# Shaping a nanobody against a zebra mussel protein

The target is a protein from the zebra mussel, Dreissena polymorpha, annotated as containing a cleavage/polyadenylation specificity factor A subunit N-terminal domain. The sequence used here may be just one domain of it.

Target sequence: MLLCFAVDRCVVSPTGDKLYIINRLQHKLLTLARDGTLVATLTFPAVESPQDVHVTPACQVLLICGMQILQIDSEGRSKLATLVTDRDGVYFPLSVCFSSTTSSIIVGMLMNNNIMVFRVK

Starting nanobody: QVQLVESGGGLVQAGGSLRLSCVVSGSISSNYVNGWYRQAPGKQRELVAAIHSNGNTFYVDSVKGRFTISKDNAKKTVYLQMNSLKPEDTADYFCNLYDLSYRRYSVWGQGTQVTVSS

The site is mostly loops, including the target's Arg24 and Leu25, Ala46 through Ser49, Met67, Tyr91, Phe92, Leu110 and Met111, with His27, Gln51 and Leu94 on strands. Numbering runs sequentially along each chain, without an antibody scheme.

Every structure here is modelled, and every effect comes from a computed assessment of the interface rather than an experiment. Each variant is built on the best design so far, the current lead, and compared with it. Mutations are always in the nanobody.

## The three binding loops

Does the Asn56 to Gly variant still hold onto the target as well as before? Yes, and the prediction is even better, so it becomes the current lead. This CDR2 position largely gives up the target's Met67, which the nanobody's His52 now touches. The binder's Asn31 and Ser101 gain contacts too, while its Arg104 leaves the like-charged target Arg24 and loses a hydrogen bond. Glycine may let the loops settle differently.

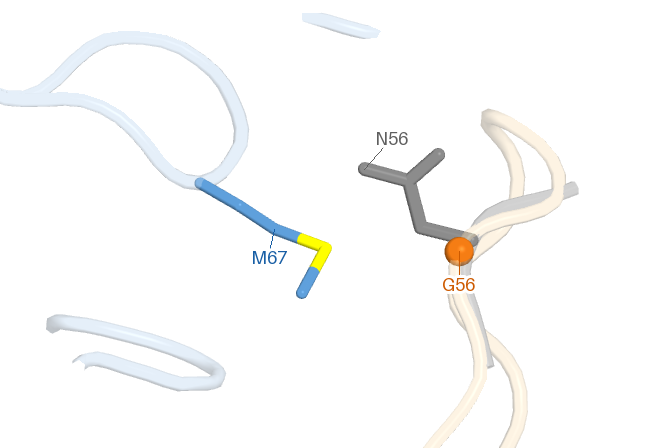
Asn56 to Gly beside Met67, with the old side chain gray, the new one orange and target residues blue. Throughout, dashed lines are the polar contacts of just the one model drawn; the discussion ignores those that don't recur across predictions.

Is Ser101 to Glu, in CDR3, an upgrade? No, a predicted downgrade. Glutamate keeps serine's contact with the target's Leu25 and adds a hydrogen bond to His27. However, the nanobody's Arg103 loses its contact with Arg24 and its hydrogen bond to Gln51, which may outweigh the gain.

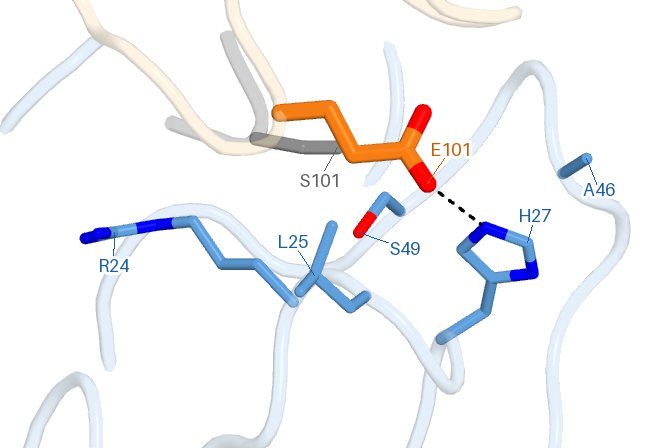
Ser101 to Glu near the target's Arg24, Leu25 and His27.

Is pairing Asn31 to Ser with Phe58 to Ile harmful or helpful? Helpful, the model suggests, and both are carried forward. In CDR1, asparagine hydrogen-bonds to the target's backbone at Ser49, whereas the shorter serine bonds at Val47 as well. In CDR2, isoleucine rests against the target's Tyr91 and Phe92, as phenylalanine does. This variant cannot divide the credit.

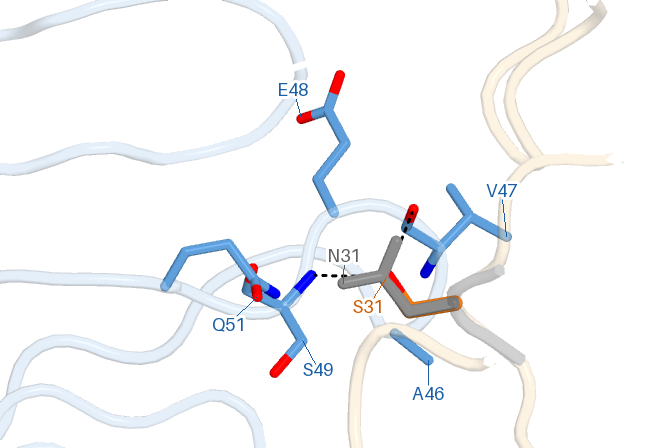
Asn31 to Ser beside the target's Val47, Glu48 and Ser49.

Which binds more strongly, the current lead or a variant with Ala50 to Phe and Tyr98 to Ile? The lead, by a wide predicted margin. Phe50 keeps alanine's contact with the target's Phe92 and reaches Met111, and Ile98 still meets Leu110. Yet the binder's Val33 loses Leu110 and its Arg103 stops hydrogen-bonding to Gln51, perhaps because the reshaped hydrophobic surface seats differently.

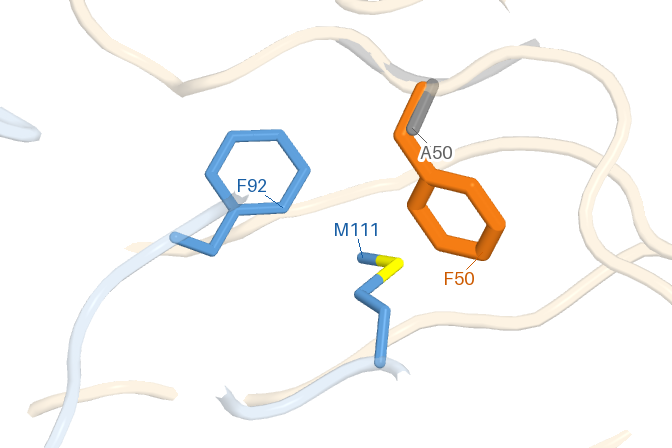
Ala50 to Phe next to the target's Phe92 and Met111.

## Polar contacts around Glu48 and Gln51

How does predicted affinity respond to Asn54 to Ser with Leu100 to Ile? It falls steeply. Serine stays near the target's Glu48 but lacks asparagine's hydrogen bond to it. Ile100 still touches the target's Gln51 without the backbone hydrogen bond that Leu100 makes, possibly because branching near the main chain alters CDR3. The binder's Arg103 also loses hydrogen bonds.

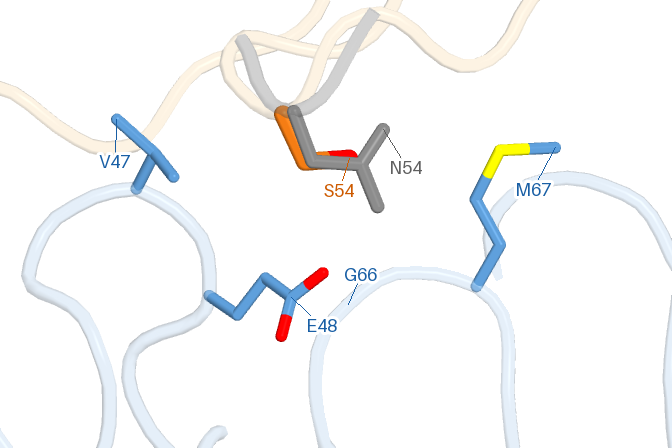
Asn54 to Ser near the target's Val47 and Glu48.

Does a variant with Tyr98 to Asn and Leu100 to Phe hold on as well as before? No, it is predicted to hold far less well, and the model cannot place it reliably. In the lead, Tyr98 lies against the target's Leu110 and Leu100 against Gln51. Either lost hydrophobic surface or added bulk could be responsible.

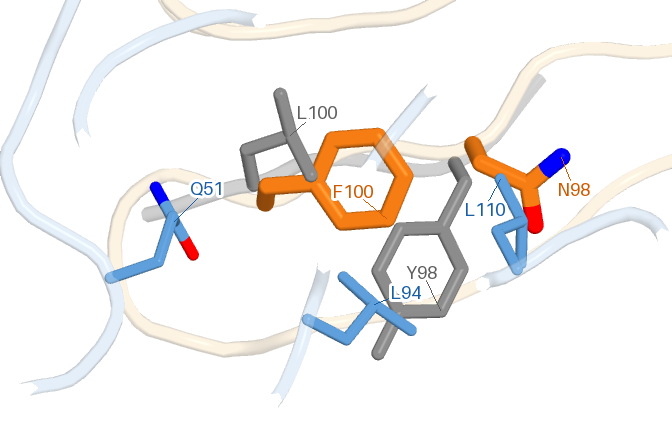
Tyr98 to Asn and Leu100 to Phe, with the target's Gln51, Leu94 and Leu110.

Is Ser30 to Asp with Asn54 to Arg an upgrade? No, a large predicted downgrade, again without a trustworthy binding position. Ser30 normally touches the target's Ala46, and Asn54 hydrogen-bonds to Glu48. Arginine looks like a natural partner for that glutamate, but nothing here shows a salt bridge forming, and either mutation could be at fault.

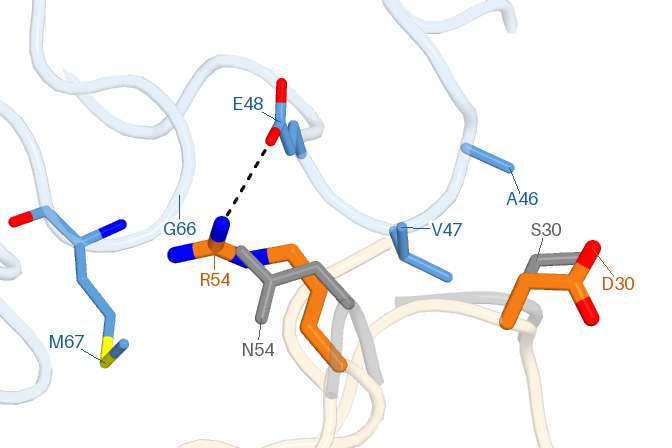
Ser30 to Asp and Asn54 to Arg, with the target's Ala46, Val47 and Glu48.

## The Leu25 and Ser49 loops

Is Ile58 to Leu with Ser101 to Glu harmful or helpful? Helpful, by prediction, and this becomes the current lead. Leucine keeps the contacts with the target's Tyr91 and Phe92. Glutamate stays against Arg24 and Leu25 and adds a hydrogen bond to His27, while the binder's Tyr98 gains Leu94.

Glu101 alone fared worse on an earlier lead, but this time Arg103 keeps its contacts. Context may matter, or Leu58 may supply the gain.

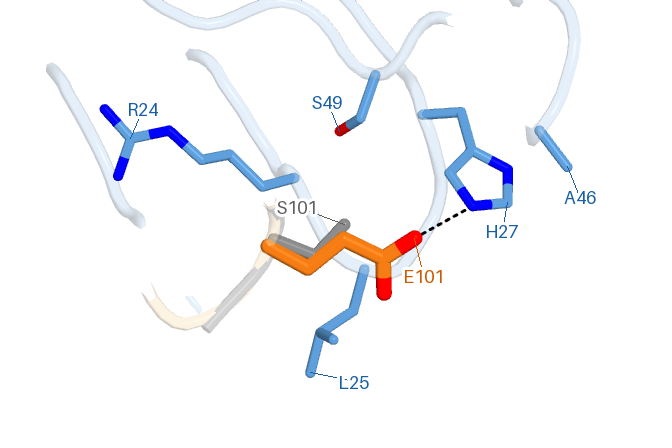
Ser101 to Glu among the target's Arg24, Leu25 and His27.

Which binds more strongly, the Ser31 to Lys variant or the current lead? The lead appears far stronger, and the variant finds no dependable position in the model. Serine nestles against the target's Val47 and Ser49 and hydrogen-bonds to their backbone. Lysine is probably too long for so close a fit.

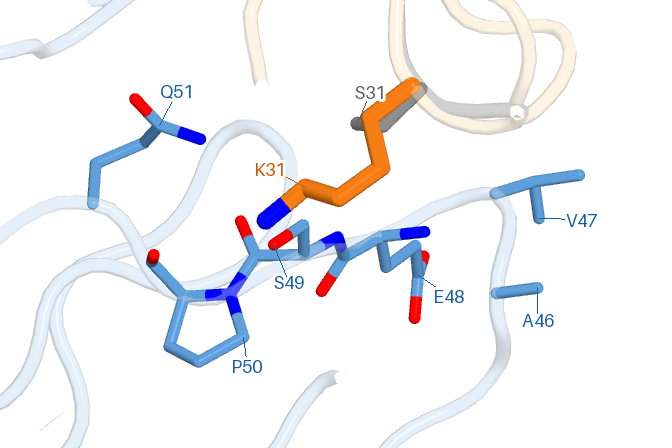
Ser31 to Lys near the target's Val47 and Ser49, with the variant laid onto the earlier design's pose.

What do Glu101 to Gln and Tyr102 to Arg do to predicted affinity? It falls. Glutamine trades the hydrogen bond to the target's His27 for bonds to the backbone of Arg24 and Leu25. Arg102 only grazes Leu25, which tyrosine's ring lies against. The pair also makes CDR3 more positive near the target's Arg24, a plausible further cost.

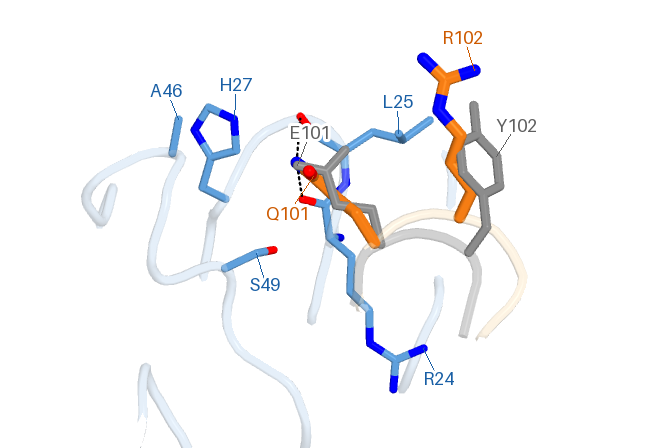
Glu101 to Gln and Tyr102 to Arg, with the target's Arg24, Leu25 and His27.

## The hydrophobic face and its rim

Does the Tyr98 to Arg variant still hold on as well as before? No, its predicted hold is much weaker. Tyrosine spans the target's Leu94 and Leu110, while arginine keeps only Leu110, and the binder's Arg103 loses its hydrogen bond to Gln51. This lone mutation suggests that the two leucines suit a broad ring better than a flexible, charged chain.

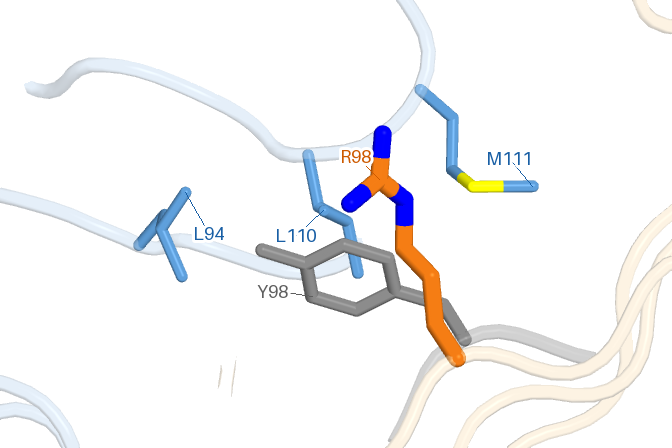
Tyr98 to Arg beside the target's Leu94, Leu110 and Met111.

Is Ser30 to Gly with Leu58 to Asp an upgrade? No, the model shows a severe downgrade. Glycine loosens the contact with the target's Ala46. Aspartate still meets Tyr91 and Phe92, but brings a negative charge against those rings and close to the target's Asp86, which is probably unfavorable. A new backbone hydrogen bond from the binder's Tyr59 to Tyr91 does not rescue the pair.

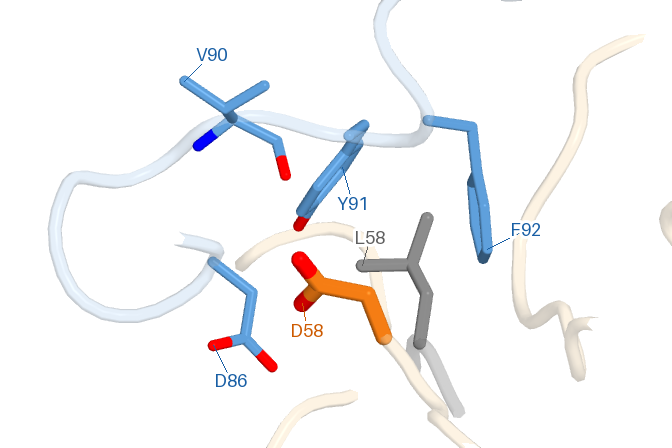
Leu58 to Asp near the target's Asp86, Tyr91 and Phe92.

Is His52 to Asp with Glu101 to Asp harmful or helpful? Very harmful, apparently, as no convincing complex is predicted. His52 normally lies against the target's Met67 and Phe92, nonpolar neighbors for an aspartate. At position 101, the shorter acid might not reach the target's His27. The two effects cannot be separated.

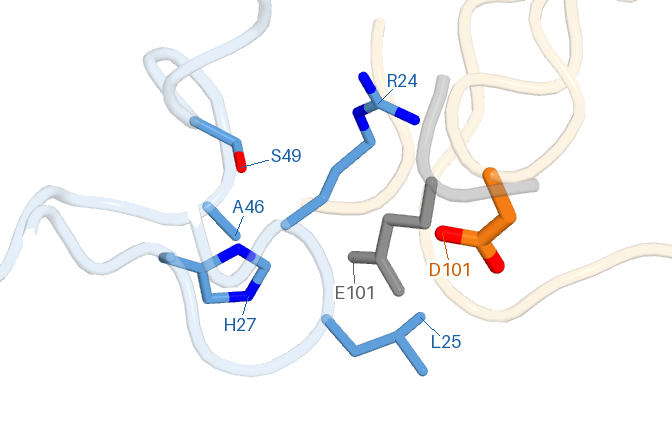
Glu101 to Asp near the target's Arg24, Leu25 and His27.

Which binds more strongly, the current lead or a variant with Ser30 to Phe and Arg103 to Gln? The lead is predicted to. Phe30 touches the target's Ala46, just as serine does. Arg103 contacts the target's Arg24 and Leu94 and hydrogen-bonds to Gln51, whereas glutamine makes no lasting contact. Arginine's reach may be worth the repulsion from Arg24.

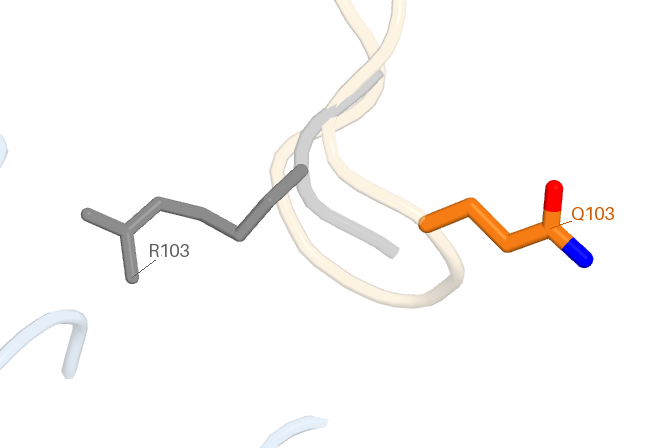
Arg103 to Gln, with the old binder laid onto the new pose and no target residue close enough to draw.

## The Ala46 to Ser49 stretch

What happens to predicted affinity when Ser31 to Asn restores the starting residue? It drops sharply. Asparagine only brushes the target loop, losing serine's hydrogen bonds to the Val47 and Ser49 backbone. The binder's Ser30, His52 and Ser53 lose contacts as well. This isolates the value of Ser31 in the current lead, where its small size seems to let CDR1 and CDR2 sit close to the target.

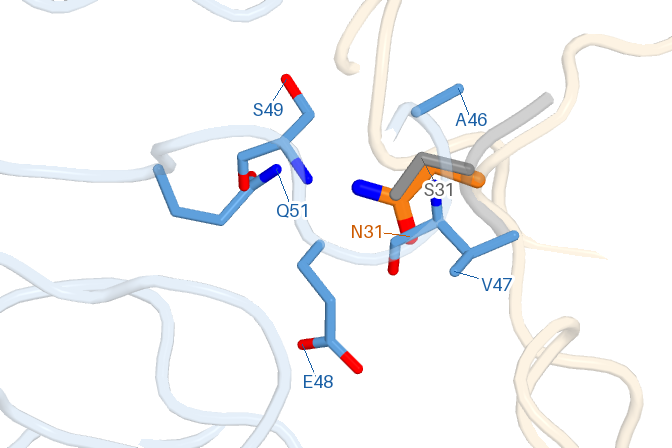
Ser31 to Asn beside the target's Ala46, Val47 and Ser49.

Does a variant with Ser30 to Gly and Asn54 to Ser hold on as well as before? No, it is predicted to hold less well. Gly30 scarcely reaches the target's Ala46, and Ser54 touches Glu48 without the hydrogen bond. Each mutation appeared earlier in a pair that fell further, hinting that Asp58 and Ile100 carried costs of their own, although Ile100 was tried on a different lead.

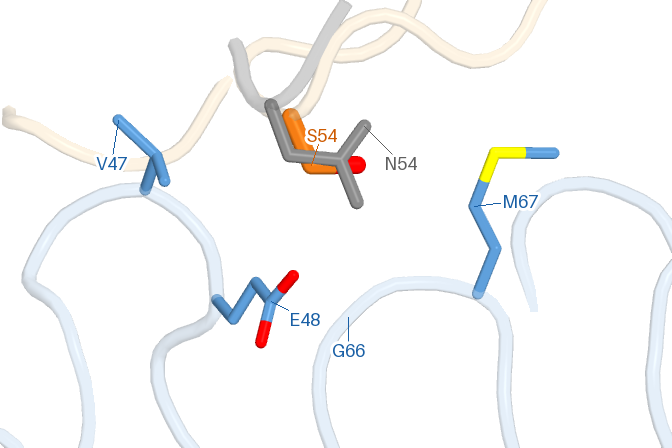
Asn54 to Ser by the target's Val47 and Glu48.

## Around Leu110 and Phe92

Is Tyr98 to Asp with Tyr105 to Arg an upgrade? No, a major predicted downgrade. Both tyrosines rest on the target's Leu110. Asp98 keeps that contact but loses Leu94, and Arg105 has no stable partner. Charged groups are likely poor substitutes for rings on this greasy surface.

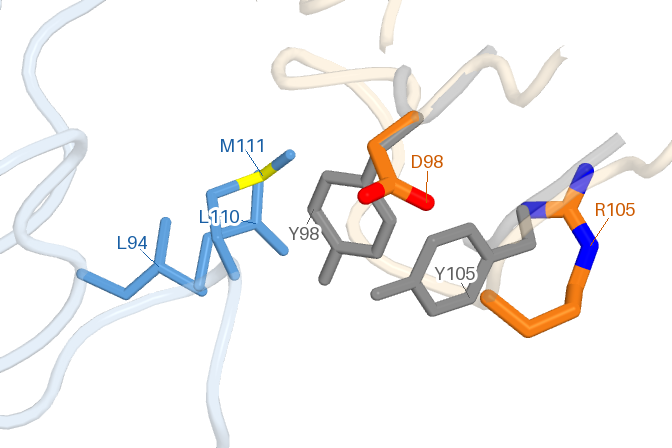
Tyr98 to Asp and Tyr105 to Arg, with the target's Leu94, Leu110 and Met111.

Is His52 to Ile harmful or helpful? Strongly harmful, the prediction suggests, with the nanobody no longer placed reliably. Histidine contacts the target's Met67 and Phe92, yet a more hydrophobic residue cannot stand in for it. The flat ring may be what matters, though without a dependable structure that remains a guess.

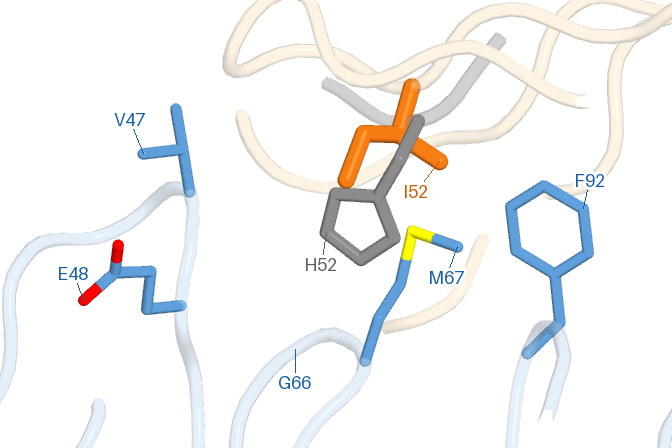
His52 to Ile near the target's Met67 and Phe92.

Which binds more strongly, the Leu58 to Ser variant or the current lead? The lead is far ahead in predicted strength. Serine still touches the target's Tyr91 and Phe92, but presumably buries much less of them, and contacts shift in CDR1 and CDR3. Together with the aspartate variant, this points to a need for hydrophobic bulk.

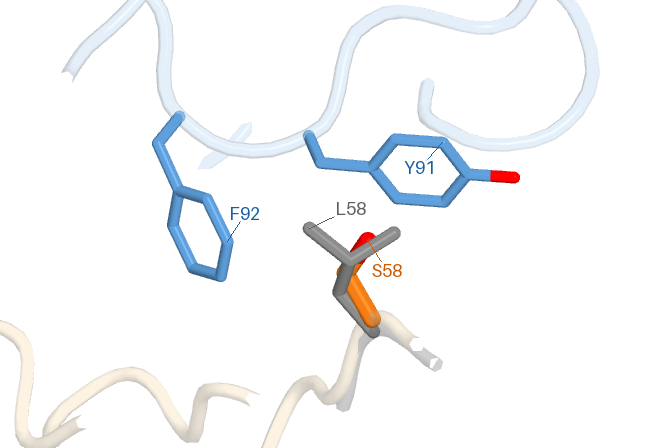
Leu58 to Ser against the target's Tyr91 and Phe92.

## What this target wants

The best design overall carries Asn31 to Ser, Asn56 to Gly, Phe58 to Leu and Ser101 to Glu. It is predicted to bind far better than the starting nanobody, with a confidently modelled interface.

Final sequence: QVQLVESGGGLVQAGGSLRLSCVVSGSISSSYVNGWYRQAPGKQRELVAAIHSNGGTLYVDSVKGRFTISKDNAKKTVYLQMNSLKPEDTADYFCNLYDLEYRRYSVWGQGTQVTVSS

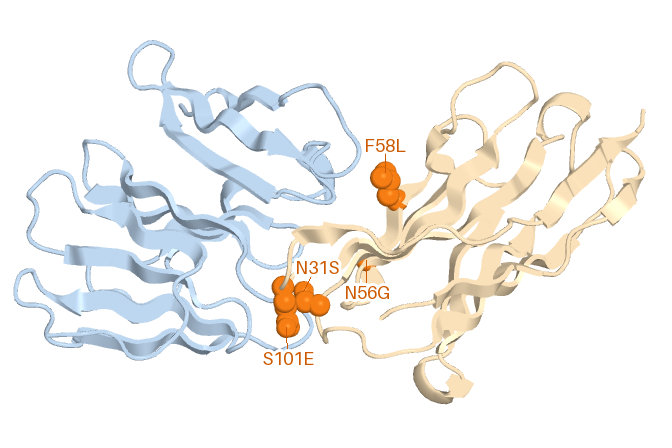
The final complex, with the target pale blue, the binder pale orange and side chains that differ from the start as orange spheres.

The predictions favor a well-fitted hydrophobic center: the binder's Leu58 against the target's Tyr91 and Phe92, His52 against Met67 and Phe92, and Tyr98 across Leu94 and Leu110. Beside it, they favor a small serine at binder position 31, bonding to the target's backbone, and glycine at 56.

At the rim, they lean toward the binder's Asn54 for the target's Glu48, Leu100 and Arg103 for Gln51, and Glu101 for His27. That evidence comes from paired mutations, and Glu101 alone was a setback on an earlier lead.

They argue against longer side chains at binder position 31, small polar or acidic ones at 58, and giving up the rings at 52 and 98. They also discourage bringing charge onto the target's hydrophobic face, or accepting a new contact at the price of the hydrogen bonds to Gln51.